How does a binder hold on to a surface made largely of small side chains? Our site on the bacterial flavoprotein WrbA is a helical face rich in alanine, bordered by glutamates and by loops with exposed backbone and larger nonpolar groups. A partner has to cover that greasy surface while accommodating the polar atoms around it.

The target sequence is: MKHLLIVYHTQSGNTGRLAAAVEAGARAAEGVELRCLRAFDAGVDDLAWCEALLLGTPENFGYMSGALKDFFDRTYYPLEGQLTGLPYAIFISAGNDGTNAVREIERIATGYGWRAVAPAHIARGEIQPADLEACEALGAAMAEGLAMGIF

Our starting minibinder, 94 residues long, is: EEDSDDDDEEIEKLAKELREKFRELLRLFLFLARRNEGGDDIDPLYQIFFEVIAAVVKYRRIIARDKDKERAKKKLKELLKALDKLIEKLKKFQ

In silico complex, binder last:
């Protein structure tokens, strides 16, 4: 059984809608056990458990949410050097940009030694059906790729 | 209505062809990915894999949600063309 972790934060509910789509896509795969947790509820044990990772956040003030940053702050040193090569991908809810939140998450992921396996999805403005479709596809692809052993 | 029956038959034929091509694509992808494990070509293969899965999701949404049968047929035909292109991309790695 392969282990997939989704960690996300949501303020207005927009990122939560993206996370629900990601989770639905991931659940379609067989052979994958899934944890989908708010960033404040996720910790060292969840991150050590997973074999692939999806990270979701709004872009607030040009940066990731404080909750997602707090997750990184709590988990980095306890797991330093232990997660090299962990496949990950990102989904963002933003006003009109989102690219700096992605960049800053990728900077931290580089410190962990994680491997980006897909471009981030950035939903700008109101969540559109295409954003939900893209997030469903992202979750499905992460779960299927993990189950098939191609990451 | 009688046109509805002909549309249903055509939609099912398109769906069957799409499912066969999804199976072909995934089988070929898995063969190529195992052969290229740890090699320089793996990132472009990941891109194709994600495009295939995105096509699967789009297919499922058309089948489940599109009530306009003429629009559904058009979208399925467009998707079939997209899969043919993905098959051509994968063949370049052989």
């Amino acid at each position: 059984m392969k282990h997939l972790l989704i960690v996300y934060h949501t303020q207005s509910g927009n990122t939560g809608r993206l996370a629900a789509a990601v989770e639905a896509g991931a659940r379609a795969a067989e052979g994958v056990e899934l944890r989908c947790l708010r960033a404040f509820d996720a910790g060292v044990d969840d991150l050590a458990w997973c074999e692939a990772l999806l990270l979701g956040t709004p872009e607030n003030f040009g940066y990731m949410s404080g909750a997602l940053k707090d997750f990184f702050d709590r988990t980095y040193y306890p797991l330093e050097g232990q997660l090299t090569g962990l496949p990950y991908a990102i989904f963002i809810s933003a006003g009109n940009d989102g690219t700096n939140a992605v960049r800053e998450i990728e900077r931290i992921a580089t410190g962990y030694g994680w491997r980006a396996v897909a471009p981030a999805h950035i939903a700008r403005g109101e969540i559109q059906p295409a954003d939900l479709e893209a997030c469903e596809a992202l979750g499905a692809a992460m779960a299927e790729g993990l189950a098939m052993g191609i990451f | 209505e009688e046109d509805s029956d002909d549309d249903d038959e055509e939609i099912e034929k398109l769906a069957k062809e799409l499912r066969e091509k999804f199976r072909e694509l995934l089988r070929l992808f898995l063969f190529l990915a195992r052969r290229n494990e740890g090699g320089d070509d793996i990132d472009p293969l990941y891109q194709i894999f994600f495009e295939v899965i995105a096509a699967v999701v789009k297919y499922r949404r058309i089948i489940a949600r599109d009530k306009d049968k003429e629009r559904a047929k058009k979208k399925l035909k467009e998707l079939l063309k997209a899969l043919d292109k993905l098959i051509e991309k994968l063949k370049k790695f052989q």

The binder's second helix lays Y46, F49, F50, I53, V57 and R61 across the site, while its first helix contributes F29 and L30. All the structures and outcomes we will discuss are computer predictions, and none has been confirmed by experiment.

## Design 1: position 49

We begin with F49L, and the predicted verdict is strongly destabilizing for binding. In the binder's second helix, F49 spreads over the target's A141, E144, G145, M148 and I150. With leucine, the complex has no reliable modelled arrangement. Glycine and alanine leave room for a broad ring, and leucine probably cannot cover the same ground.

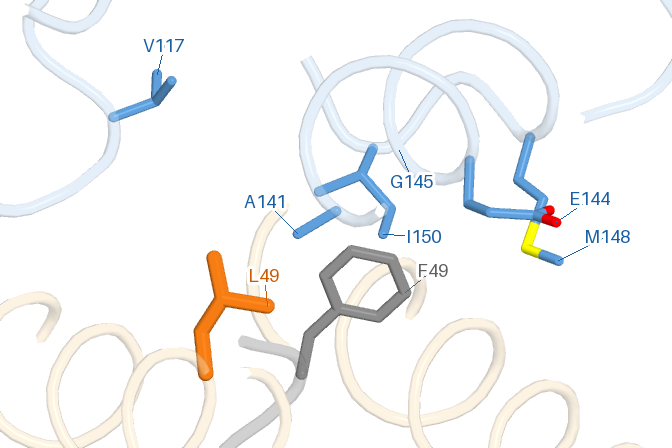
F49L near target A141, E144, G145, M148 and I150, with the old side chain gray, the new one orange and target residues blue. Here and below, any dashes link polar atoms that lie close in one sampled model; a bond that most other predictions lack is treated as absent in the text.

## Design 2: position 57

Next comes V57G, a predicted impairment. Farther along the same helix, the binder's valine rests against target E136 and A137, and without it the binder's placement becomes uncertain. Glycine removes the contacting side chain and makes a helix more flexible, and either effect could be responsible.

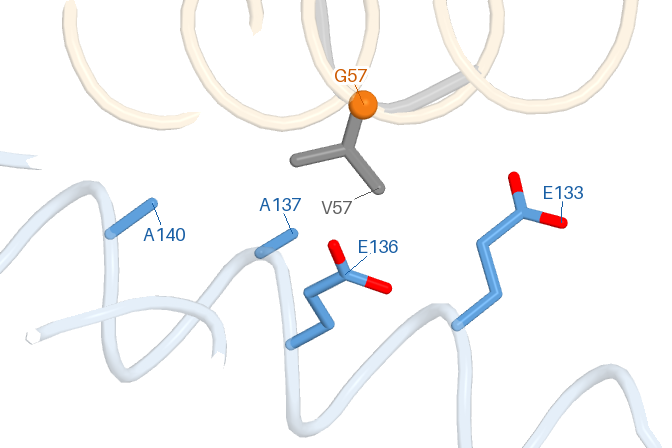
V57G laid onto the earlier design's pose, beside target E133, E136, A137 and A140.

## Design 3: position 29

The binder bearing F29M is predicted to stick better than the running best. F29, in the first helix, lies against target I150, whereas methionine makes no lasting contact. The binder's L26 now reaches target M148, and its Y46 loses a hydrogen bond to the backbone of I150. Perhaps a flexible side chain lets the helix settle more comfortably, though these contacts do not clearly explain the gain. We carry F29M forward.

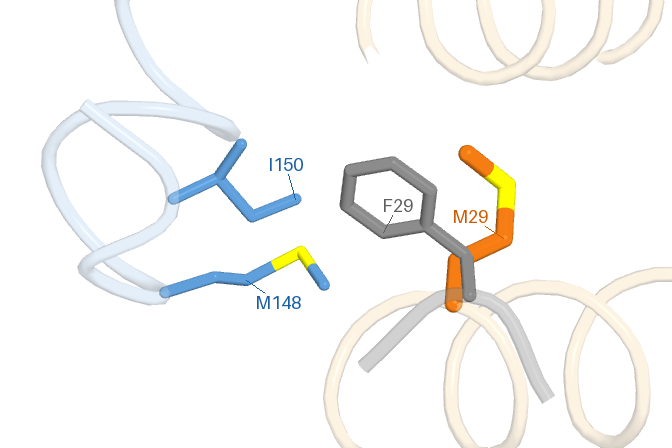
F29M beside target M148 and I150.

## Design 4: position 53

Now the binder is altered by I53A, and its predicted grip loosens sharply. I53 sits in the middle of the contacting helix, against target A140, A141 and E144. The alanine version finds no dependable orientation. Facing alanines, the binder presumably has to supply the bulk itself, and a methyl group falls short.

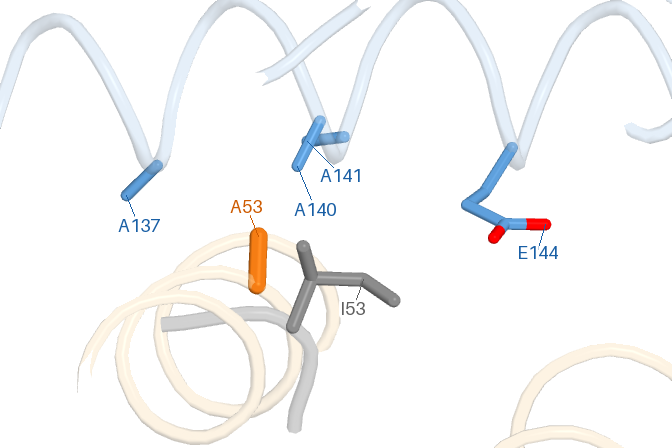
I53A opposite target A137, A140, A141 and E144.

## Design 5: position 50

For F50Y, the computed verdict is destabilizing. In the running best, the binder's F50 nestles among target V117, A118, L138, A141 and F151. Tyrosine keeps L138, but otherwise moves over to P119 and A137 and hydrogen-bonds to the backbone of A134. Notice the trade: the hydroxyl finds a partner, apparently at the cost of the ring's original nonpolar seat.

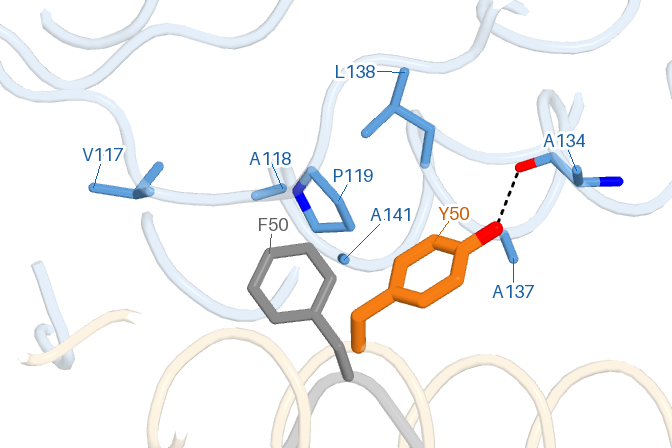
F50Y among target V117, A118, P119, A134, A137, L138 and A141.

## Design 6: positions 42, 49, 50 and 65

Here I42V, F49K, F50L and R65K arrive together, and the prediction is a severe impairment. The binder's loop residues I42 and R65 only graze target R115 and E136, respectively, while both phenylalanines lie at the heart of the interface. No trustworthy complex emerges. Losing both rings and putting a charge on nonpolar surface is the likeliest cause, but we cannot apportion the blame.

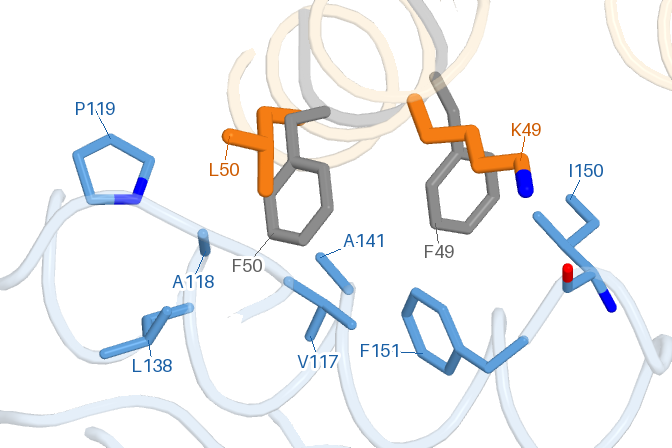
F49K and F50L laid onto the earlier design's pose, near target V117, A118, L138, A141, I150 and F151.

## Design 7: position 34

With R34A, the binder is expected to hold far less well than the running best. This first-helix arginine only brushes target M148, yet the alanine version has no well-defined placement. So light a contact does not explain the loss. The arginine might support the binder's own structure, but that is conjecture.

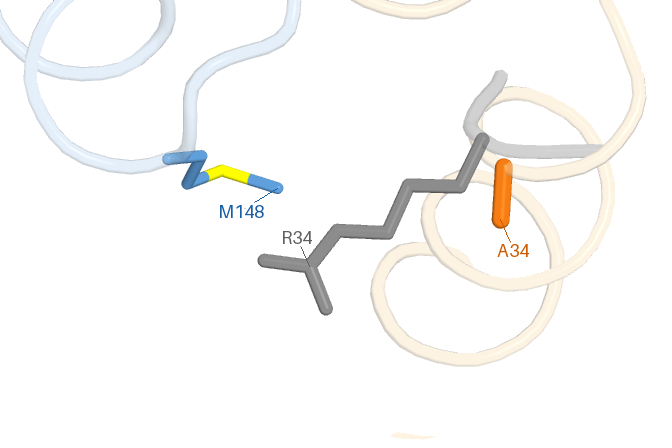
R34A laid onto the earlier design's pose, near target M148.

## Design 8: positions 26, 42, 53 and 58

We now combine L26T, I42Q, I53M and K58G, and the modelled grip tightens. On the binder, T26 retains only a trace of leucine's contact with target M148, and Q42 gives up a faint touch on R115. M53 covers A140, A141 and E144, as isoleucine does, while position 58 remains marginal to E133.

The interesting change is in the binder's loop. The backbone of G39 now hydrogen-bonds to target R115, and D41 settles against target A116, forming a backbone-to-backbone hydrogen bond. This extra anchorage may explain the gain, although no single replacement can claim it. All four pass into the running best.

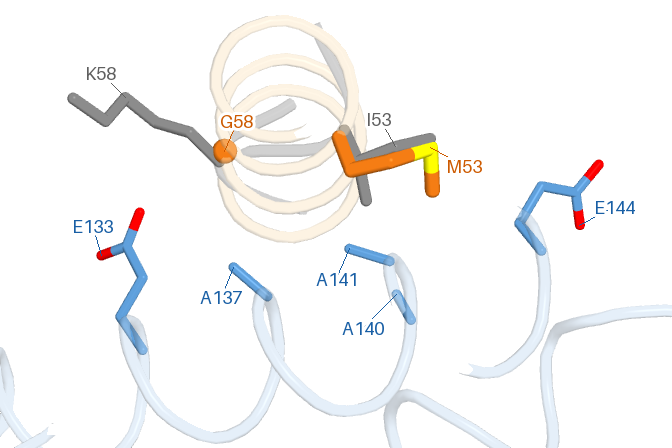
I53M and K58G along target E133, A137, A140, A141 and E144.

## Design 9: position 60

The next replacement is R60K, predicted to be strongly destabilizing. Both side chains, on the binder's second helix, merely skim target A28. Elsewhere, the binder's F22 and T26 take over from L30 against target M148, and the loop hydrogen bonds from G39 and D41 disappear. Keeping the positive charge is evidently not enough, though the local contact does not tell us why the loop lets go.

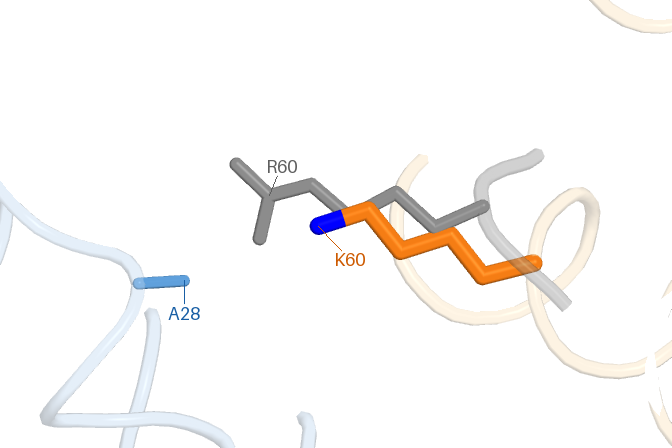
R60K near target A28.

## Design 10: position 29

M29Y gives a large predicted impairment. Tyrosine presses on target I150, which the methionine hardly reaches, and the binder shifts. Its R60 gains a salt bridge to target E144, but its A33 leaves I150 and both loop hydrogen bonds break. Since methionine also outperforms phenylalanine here, we can infer that a rigid ring interferes with how the rest of the binder sits.

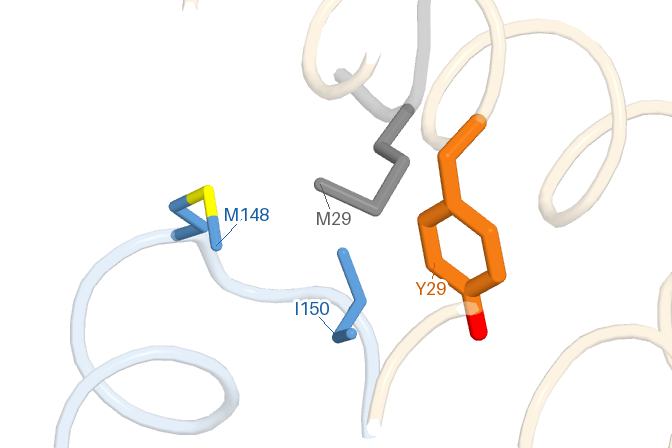
M29Y next to target M148 and I150.

## Design 11: position 50

The binder carrying F50H is predicted to stick much less well than the running best. Phenylalanine here contacts target V117, A118, A141 and F151, while histidine leaves the docking unresolved. Its ring is smaller and has nitrogens that need polar partners. Taken with tyrosine, this suggests that the pocket prefers a purely hydrocarbon ring.

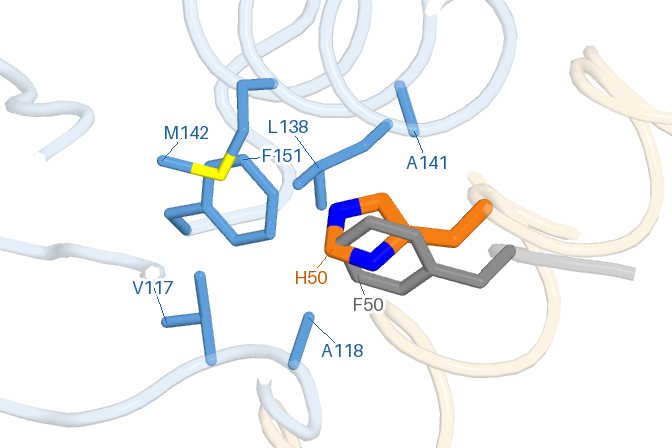
F50H laid onto the earlier design's pose, among target V117, A118, L138, A141, M142 and F151.

## Design 12: position 57

When we make V57N, the computed grip weakens greatly. The binder's valine meets target E136 and A137, but with asparagine no convincing arrangement appears. Although the two are similar in size, an amide is probably costly to shield from water against an alanine methyl group.

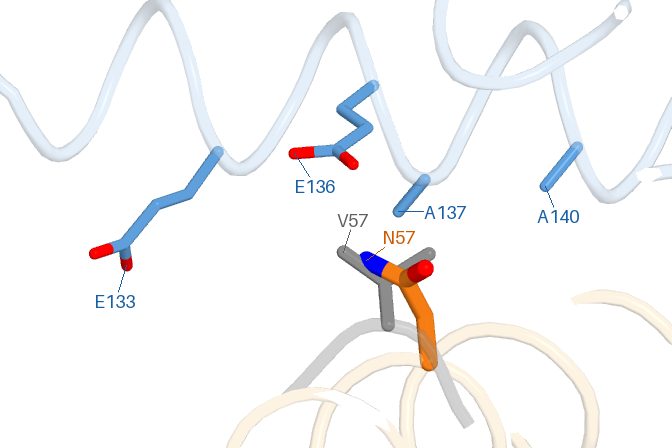
V57N facing target E133, E136, A137 and A140.

## Design 13: position 57

What about V57Q? The predicted verdict is strongly destabilizing. Glutamine keeps target A137 but exchanges E136 for A140, while the binder's T26 and L30 pick up M148 and I150, respectively. Those additions do not compensate. Glycine, asparagine and glutamine all fall short of valine, which points to a need for compact, nonpolar bulk.

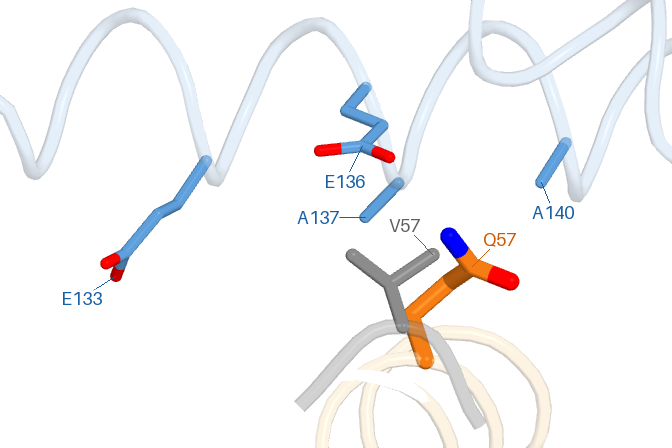
V57Q facing target E133, E136, A137 and A140.

## Design 14: position 61

For R61K, we get a major predicted impairment. Near the end of the binder's second helix, arginine lies against target E133 and forms a salt bridge with E136. Lysine preserves the bridge but loses E133. Arginine's broad, flat charged group seems better able to span these neighboring glutamates.

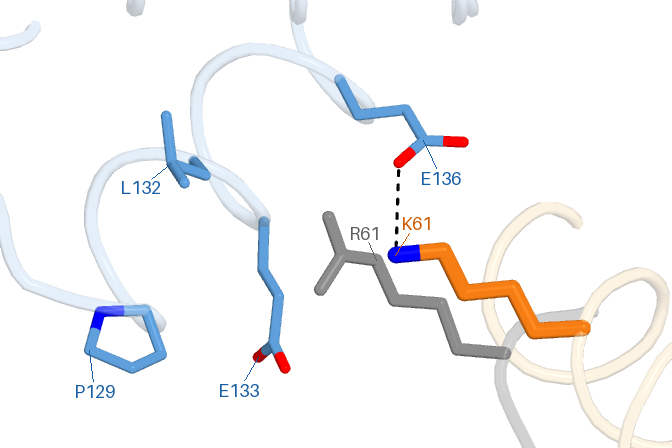
R61K near target P129, L132, E133 and E136.

## Design 15: position 39

With G39Q, the binder is expected to adhere less well than the running best. The loop's backbone hydrogen bond to target R115 goes, and the binder's D41 loses its hydrogen bond to A116 along with its contacts on A116 and V117. Binder T26 does gain contact with target M148. Glycine permits backbone angles that other residues resist, and this loop may depend on them.

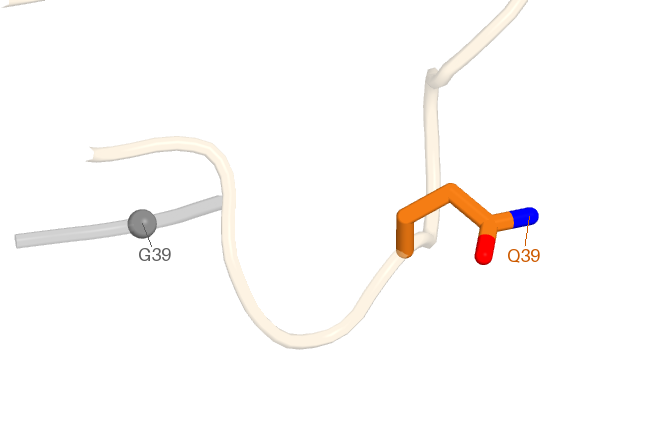
G39Q, with the old binder laid onto the new pose and no target residue close enough to be drawn.

## Design 16: position 60

We alter the binder by R60H, and its predicted hold slackens markedly. The faint contact with target A28 vanishes, as do the loop hydrogen bonds and the contact between binder D41 and target A116. Lysine and histidine thus both release the loop, suggesting an indirect role for arginine whose mechanism we cannot see.

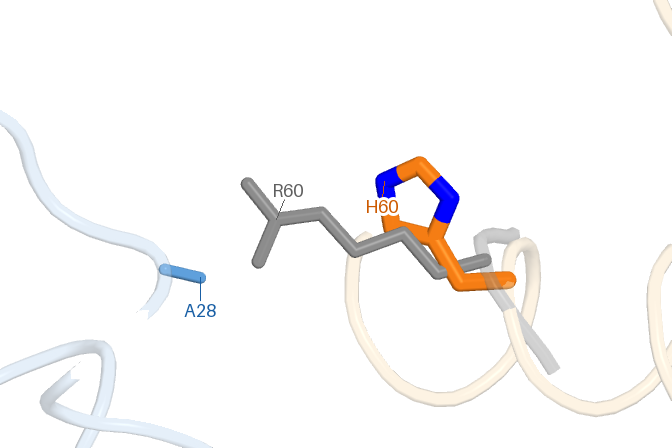
R60H near target A28.

## Design 17: position 41

For D41H, the computed verdict is stabilizing. The binder's loop aspartate lies along target A116, V117 and A118, hydrogen-bonding to A116 backbone to backbone. Histidine keeps all of this and also reaches P119. A largely neutral ring plausibly suits this nonpolar stretch better than a carboxylate, and we keep the replacement.

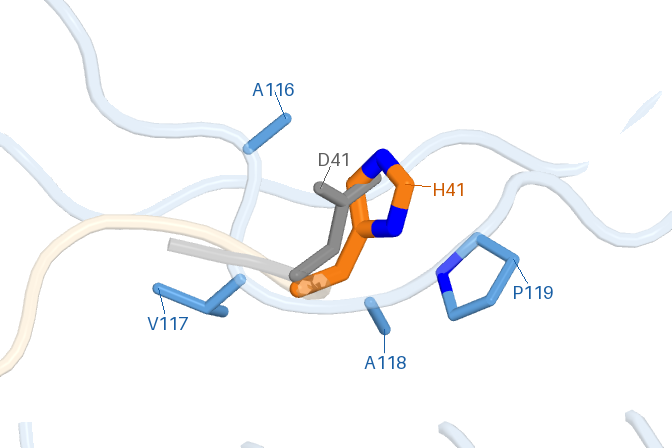
D41H along target A116, V117, A118 and P119.

## What the target asks of a binder

Our best design overall carries L26T, F29M, D41H, I42Q, I53M and K58G. Its modelled interface is confident, and it is predicted to bind far better than the starting design.

Its sequence is: EEDSDDDDEEIEKLAKELREKFRELTRLMLFLARRNEGGDHQDPLYQIFFEVMAAVVGYRRIIARDKDKERAKKKLKELLKALDKLIEKLKKFQ

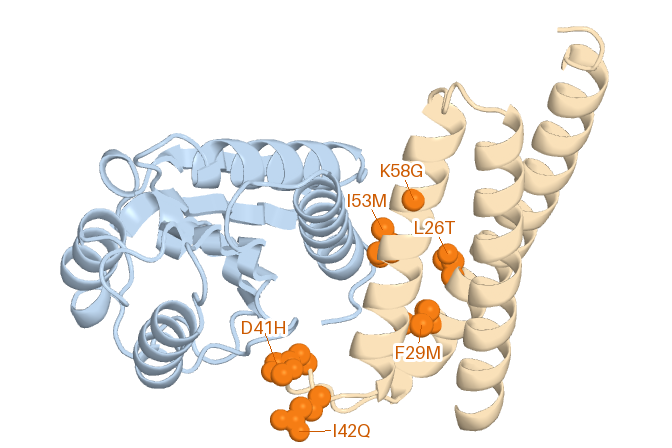
The whole final complex, with the target pale blue, the binder pale orange and side chains that differ from the start as orange spheres.

The predictions favor a nonpolar core on the binder's second helix: phenylalanine at 49 over target A141 and G145, phenylalanine at 50 beside V117 and F151, a substantial side chain such as methionine or isoleucine at 53, and valine at 57. Polar contacts flank that core. The binder's Y46, never varied here, hydrogen-bonds to target R115, and arginine at 61 forms salt bridges with both E133 and E136 in the final model.

Around the edge, they favor flexible methionine at binder position 29, with L30 and A33 helping to cover target M148 and I150. The binder's loop does best with glycine at 39 and histidine at 41, holding its backbone against target R115 and A116.

The predictions argue against shrinking the core side chains, adding polar groups at 50 or 57, and placing an aromatic ring at 29. They also caution against replacing the arginines at 34, 60 and 61, even though the first two hardly meet the target. Judge each new contact by what it displaces, and watch especially whether the loop stays attached.